# Substitutions in an antibody Fv against a Paraburkholderia BON domain-containing protein

A phenylalanine was the most distinctive residue of this site. It sat in a loop of the target, a BON domain-containing protein from Paraburkholderia, and rested against the antibody's VL framework, outside the complementarity-determining regions (CDRs) that usually meet an antigen.

Target sequence: MKNRYIPLLFALLAAQTLLSTTPTFAQPQAPQGASLPSLRDLKHPSPEDKQLIKAVRRKLSRTAGLNPSSVSVLAHNGIIVLTGTVPTQDEIGLATSAASQVPGVTSVIDKLTIRAPI

Starting Fv: VH: EVQLVQSGAEVKKPGESLKISCKGSGYSFLLADMGWVRQMPGKGLEWMGDILPVIDHITYSEKFKVQVTISADKSISTAYLQWSSLKASDTAMYYCARYVTLTGRGGYILEMYWGQGTLVTVSS VL: DIVMTQTPLSLSVTPGQPASISCRSSQSLLDGLGNNDLHWYLQKPGQSPQLLIYKASNRASGVPDRFSGSGSGTDFTLKISRVEAEDVGVYYCSQDYNNVWTFGQGTKVEIK

All structures and effects on binding described here were computed rather than measured, and they may be mistaken. Numbering is sequential along each chain, and antibody residues are labelled VH or VL.

That phenylalanine was target Phe25. Elsewhere in the starting model, the VH CDRs gathered around target Ile109 and Lys111, while the VL CDRs met the helix bearing target Gln89.

## VL asparagine 99 to lysine

Benchmarked against the starting design, the variant with VL asparagine 99 to lysine ranked far higher for predicted binding. In CDR-L3, the asparagine had hydrogen-bonded to the backbone of target Leu112. Lysine kept that bond, lay along target Asp110 and Lys111, and formed a salt bridge with Asp110.

Its length and positive charge probably suited this acidic spot, although the Fv also moved, and the backbone of VL Gly32 gained a hydrogen bond to target Gln89. This variant became the running best.

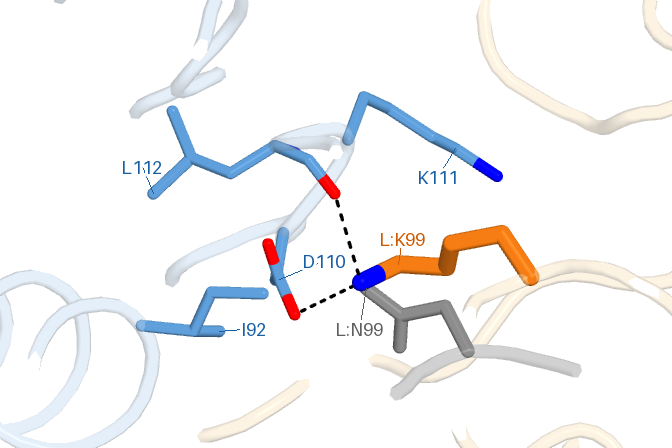
VL asparagine 99 to lysine, with the old side chain gray, the new one orange, and target Ile92, Asp110, Lys111 and Leu112 blue. In every panel, a dashed line is a polar contact in that particular model; the text counts only contacts that most of the models share.

## VH arginine 105 to asparagine

The binder bearing VH arginine 105 to asparagine was predicted to perform much like the running best. The CDR-H3 arginine had hydrogen-bonded to the backbone of target Ser100 and Val102, whereas asparagine only grazed Ser100. Those bonds were perhaps worth little, as often happens when water can take their place. Arginine was retained.

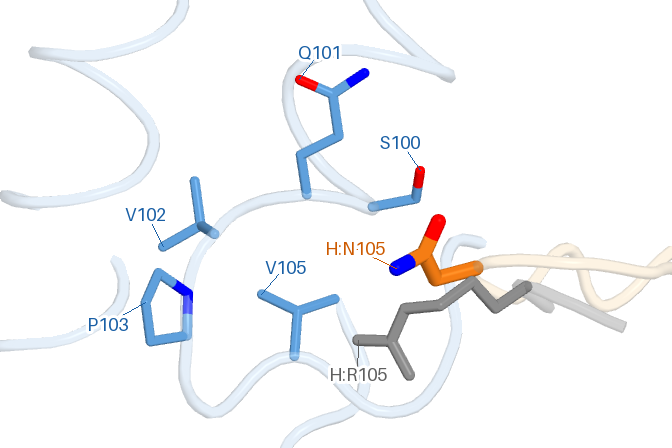
VH arginine 105 to asparagine beside target Ser100, Gln101, Val102 and Pro103.

## VH glutamate 111 to phenylalanine

Following the substitution of VH glutamate 111 to phenylalanine, the Fv was expected to bind far less tightly than the running best. This CDR-H3 glutamate had scarcely reached target Ala30, and the new ring rested on both target Pro28 and Ala30.

As the Fv resettled, however, VL Gly32 lost its hydrogen bond to target Gln89 and VL Lys99 no longer packed against target Asp110. Accommodating the ring may have cost more elsewhere than it gained locally, and glutamate stayed.

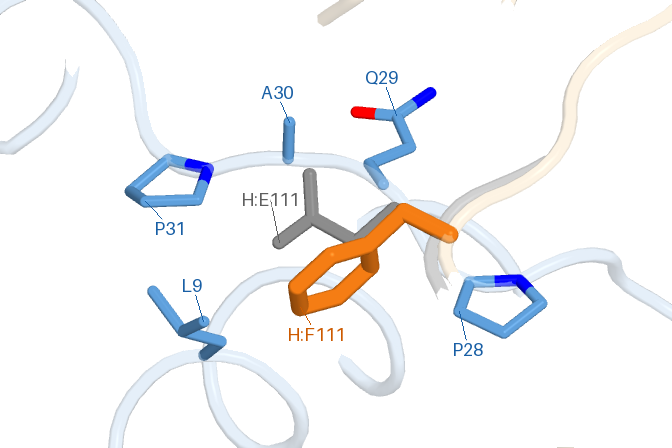
VH glutamate 111 to phenylalanine near target Pro28, Gln29, Ala30 and Pro31, with the old binder laid onto the new pose.

## VH arginine 105 to lysine

In terms of predicted binding, VH arginine 105 to lysine put the Fv about on par with the running best. Lysine preserved the charge but gave up the bonds to target Ser100 and Val102 and found no lasting partner. VH Val54 also drew away from target Leu42. This again suggested that the arginine's contacts were dispensable, but the substitution was not kept.

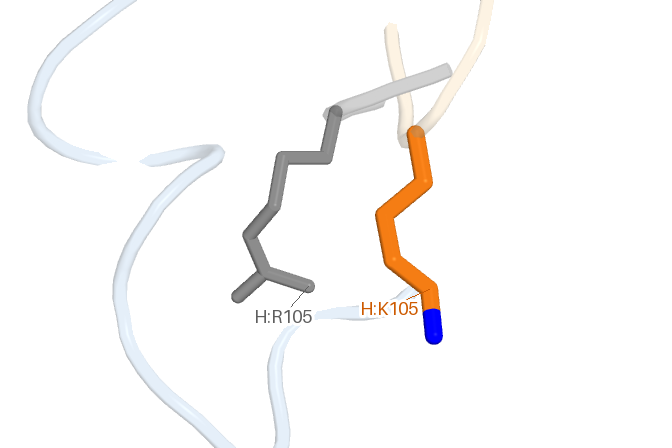
VH arginine 105 to lysine, with no target residue near enough to be drawn.

## VH leucine 31 to phenylalanine

Changing VH leucine 31 to phenylalanine strengthened predicted binding over the running best. In CDR-H1, leucine had touched target Pro37 and Ile109. Phenylalanine kept both and also reached target Leu42 and the strand residues Leu74, His76, Ile79 and Val81.

The broad ring apparently covered this largely hydrophobic patch more fully, outweighing the contacts that VH Leu30 lost with target Ser38 and Leu39. VH Phe31 joined VL Lys99 in the running best.

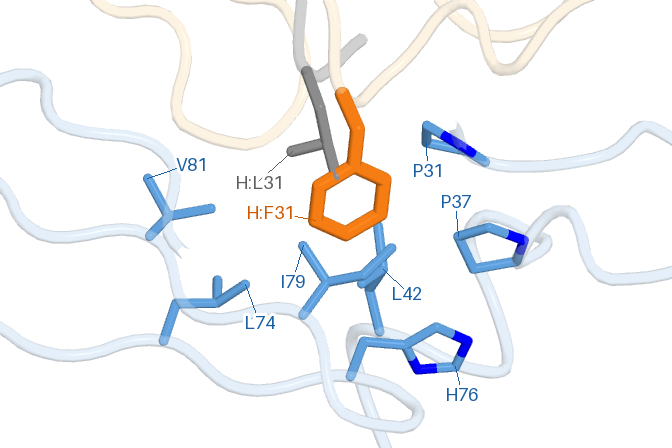
VH leucine 31 to phenylalanine among target Pro37, Leu42, Leu74, His76, Ile79 and Val81.

## VH arginine 105 to glutamine and VL lysine 99 to isoleucine

Set against the running best, the variant combining VH arginine 105 to glutamine with VL lysine 99 to isoleucine ranked far lower for computed binding. The arginine had by now been hydrogen-bonded to the backbone of target Gln101, a residue that glutamine merely brushed. Isoleucine lost both the salt bridge to target Asp110 and the hydrogen bond to target Leu112.

Since VH position 105 had tolerated other residues, removing the lysine was the likelier cause, though neither substitution was tested alone. Both were dropped.

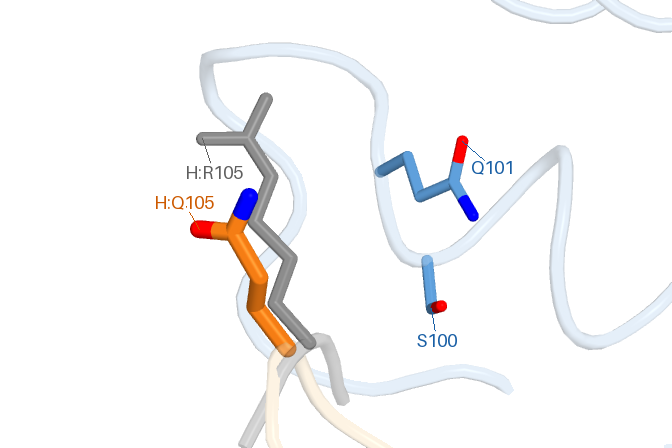
VH arginine 105 to glutamine beside target Ser100 and Gln101.

## VH leucine 52 to aspartate

The binder bearing VH leucine 52 to aspartate underperformed the running best by a wide margin in the predictions. The CDR-H2 leucine had lain against target Lys111, and aspartate kept that contact while adding a salt bridge. Meanwhile VH Phe31 slipped off target Leu74, His76 and Ile79.

The new ion pair plausibly could not repay the lost packing and the cost of stripping water from a carboxylate. Leucine remained.

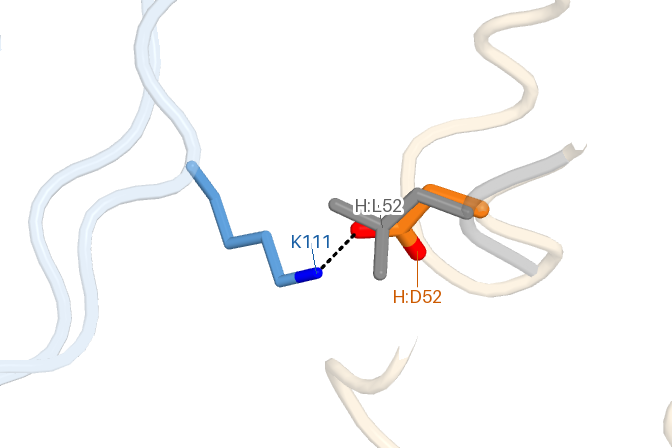
VH leucine 52 to aspartate next to target Lys111.

## VH glycine 104 to threonine

After the change of VH glycine 104 to threonine, the Fv was expected to bind about as tightly as the running best. This CDR-H3 glycine had made only glancing contact with target Pro28, Ser100 and Thr106. Threonine settled against target Ser107, but that small addition seemed insufficient, and the running best kept its glycine.

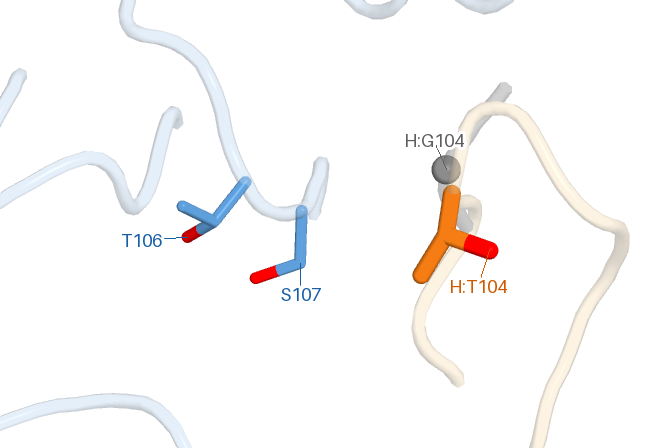
VH glycine 104 to threonine beside target Thr106 and Ser107.

## VH leucine 30 to phenylalanine

For modelled binding, VH leucine 30 to phenylalanine left the Fv roughly level with the running best. The CDR-H1 leucine had met target Pro37 and Leu42, while phenylalanine met target Leu39 and Leu42. Nearby, VH Tyr27 gained target Leu36 and VH Phe31 lost target Leu74. It looked like an even trade, and it was not carried forward.

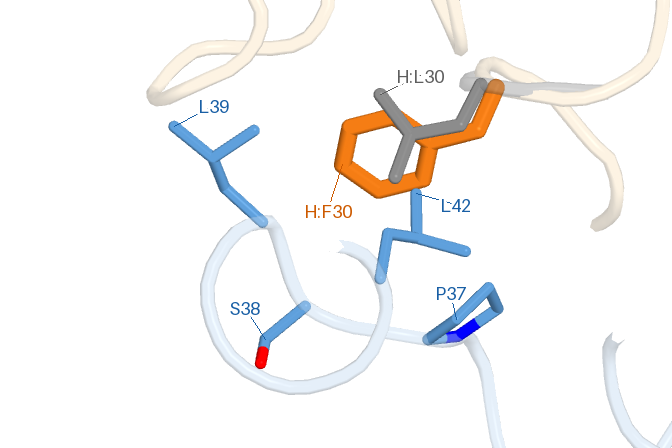
VH leucine 30 to phenylalanine near target Pro37, Ser38, Leu39 and Leu42.

## VL lysine 99 to tryptophan

Changing VL lysine 99 to tryptophan greatly weakened predicted binding relative to the running best. Tryptophan still touched target Asp110 and hydrogen-bonded to the backbone of target Leu112, but a neutral ring could form no salt bridge. VH Phe31 also lost target Leu74 and His76. Bulk and a hydrogen bond appeared to be poor replacements for a flexible cation, and lysine stayed.

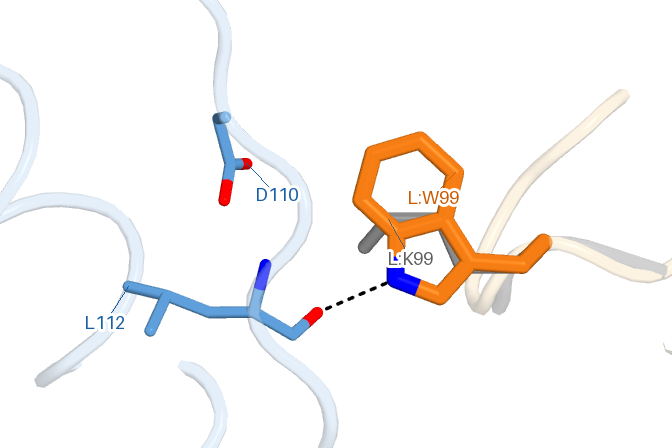
VL lysine 99 to tryptophan beside target Asp110 and Leu112.

## VH tyrosine 108 to tryptophan and VL aspartate 31 to tyrosine

Compared with the running best, the variant carrying VH tyrosine 108 to tryptophan and VL aspartate 31 to tyrosine ranked lower for predicted binding. In CDR-H3, the larger ring exchanged a faint contact with target Pro28 for one with target Thr96. In CDR-L1, tyrosine leaned on target Gln89, which aspartate had hardly reached.

The hydrogen bond from VL Gly32 moved from target Gln89 to Asp90, and VH Arg105 let go of target Gln101. Either larger side chain could have disturbed the fit, and neither was kept.

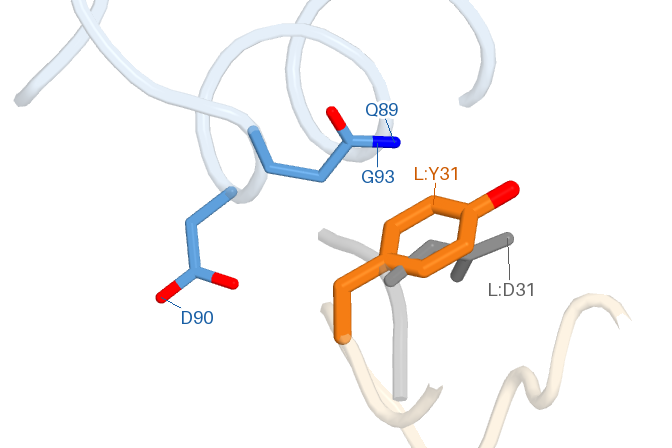
VL aspartate 31 to tyrosine near target Gln89, Asp90 and Gly93.

## VH isoleucine 109 to valine

The binder bearing VH isoleucine 109 to valine performed much like the running best in the calculations. The CDR-H3 isoleucine had only skimmed target Pro28, and the shorter valine made no consistent contact. There was presumably little to lose here, and the running best was unchanged.

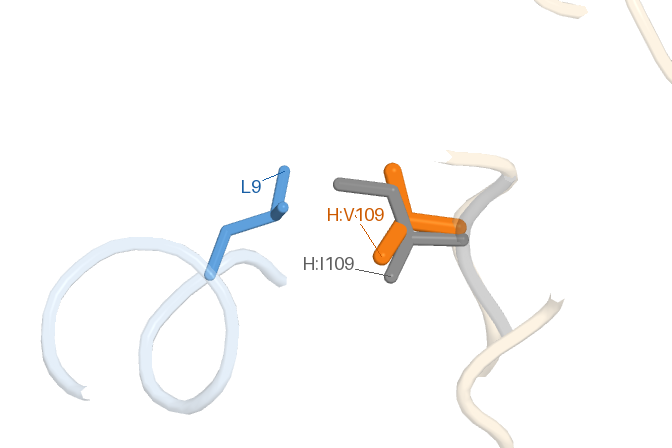
VH isoleucine 109 to valine, shown with target Leu9.

## VH glycine 107 to phenylalanine and VL lysine 99 to arginine

Following VH glycine 107 to phenylalanine together with VL lysine 99 to arginine, the Fv was predicted to bind far less tightly than the running best. The CDR-H3 glycine had lightly touched target Leu8 and Pro28, whereas phenylalanine lay against target Ile6. Arginine preserved the salt bridge to target Asp110 and the bond to Leu112, but not lysine's close fit along target Asp110, Lys111 and Thr113. VH Phe31 also lost target Leu74 and Ile79.

The fault could have lain with arginine's shape, the loss of a flexible glycine, or both. The pair was discarded.

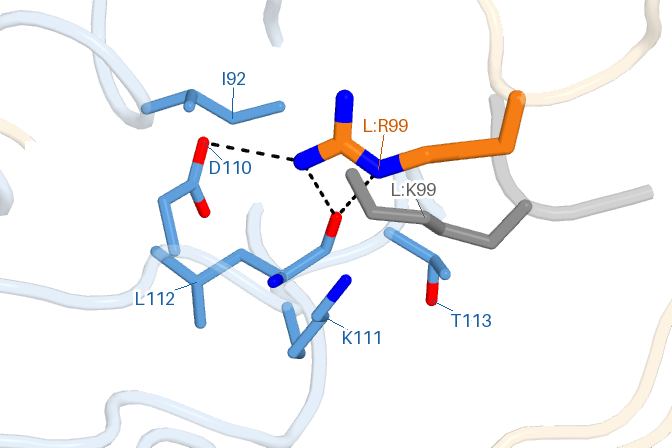
VL lysine 99 to arginine beside target Asp110, Lys111, Leu112 and Thr113.

## VH glycine 104 to threonine and VH tyrosine 108 to threonine

In terms of predicted binding, VH glycine 104 to threonine combined with VH tyrosine 108 to threonine made the Fv superior to the running best. VH Thr104 again met target Ser107, while VH Thr108 gave up the tyrosine's slight contact with target Pro28. In CDR-H2, VH His57 came to rest against target Lys111.

Because VH Thr104 alone had made little difference, the gain seemed to need VH Thr108, by itself or in combination. Its direct contacts did not explain why, though a smaller side chain may have let the loop settle differently. Both substitutions were kept.

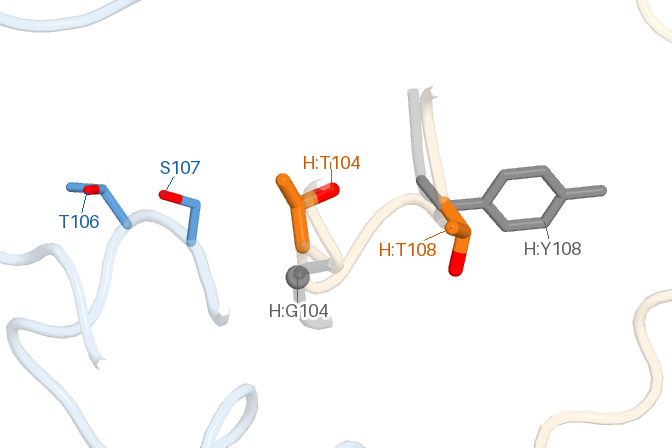
VH glycine 104 to threonine and VH tyrosine 108 to threonine, shown with target Thr106 and Ser107.

## The resulting design and what the predictions favored

The best design overall carried VH Phe31, VH Thr104, VH Thr108 and VL Lys99, and it ranked far above the start for predicted binding.

Final Fv: VH: EVQLVQSGAEVKKPGESLKISCKGSGYSFLFADMGWVRQMPGKGLEWMGDILPVIDHITYSEKFKVQVTISADKSISTAYLQWSSLKASDTAMYYCARYVTLTTRGGTILEMYWGQGTLVTVSS VL: DIVMTQTPLSLSVTPGQPASISCRSSQSLLDGLGNNDLHWYLQKPGQSPQLLIYKASNRASGVPDRFSGSGSGTDFTLKISRVEAEDVGVYYCSQDYNKVWTFGQGTKVEIK

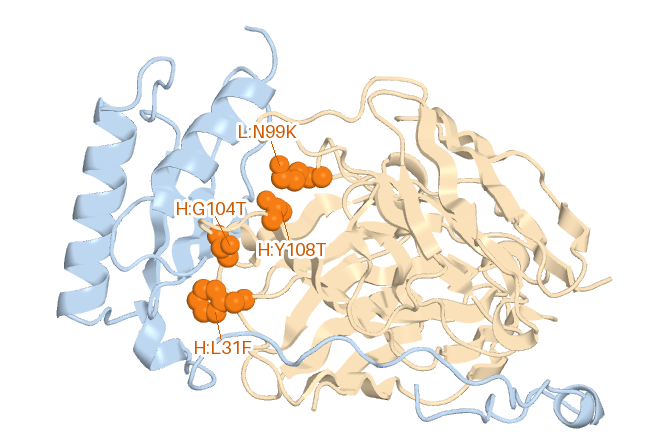
The whole final complex, with the target pale blue, the binder pale orange, and side chains that differ from the start as orange spheres.

The predictions most clearly favored lysine at VL position 99, pairing with target Asp110, and phenylalanine at VH position 31, covering the hydrophobic strand surface around target Leu74, Ile79, Val81 and Ile109. They also favored threonines together at VH positions 104 and 108. The VL framework around target Phe25 and the backbone hydrogen bond from VH Thr103 to target Val108 featured in both the starting and final models, though neither was probed.

VH positions 30, 105 and 109 tolerated the replacements tried. The predictions disfavored tryptophan at VL position 99, aspartate in place of the nonpolar VH Leu52, and phenylalanine at VH position 111, as well as both pairs that introduced larger aromatic side chains. Above all, they argued against gaining a local contact at the expense of the fit around VL Lys99 or VH Phe31.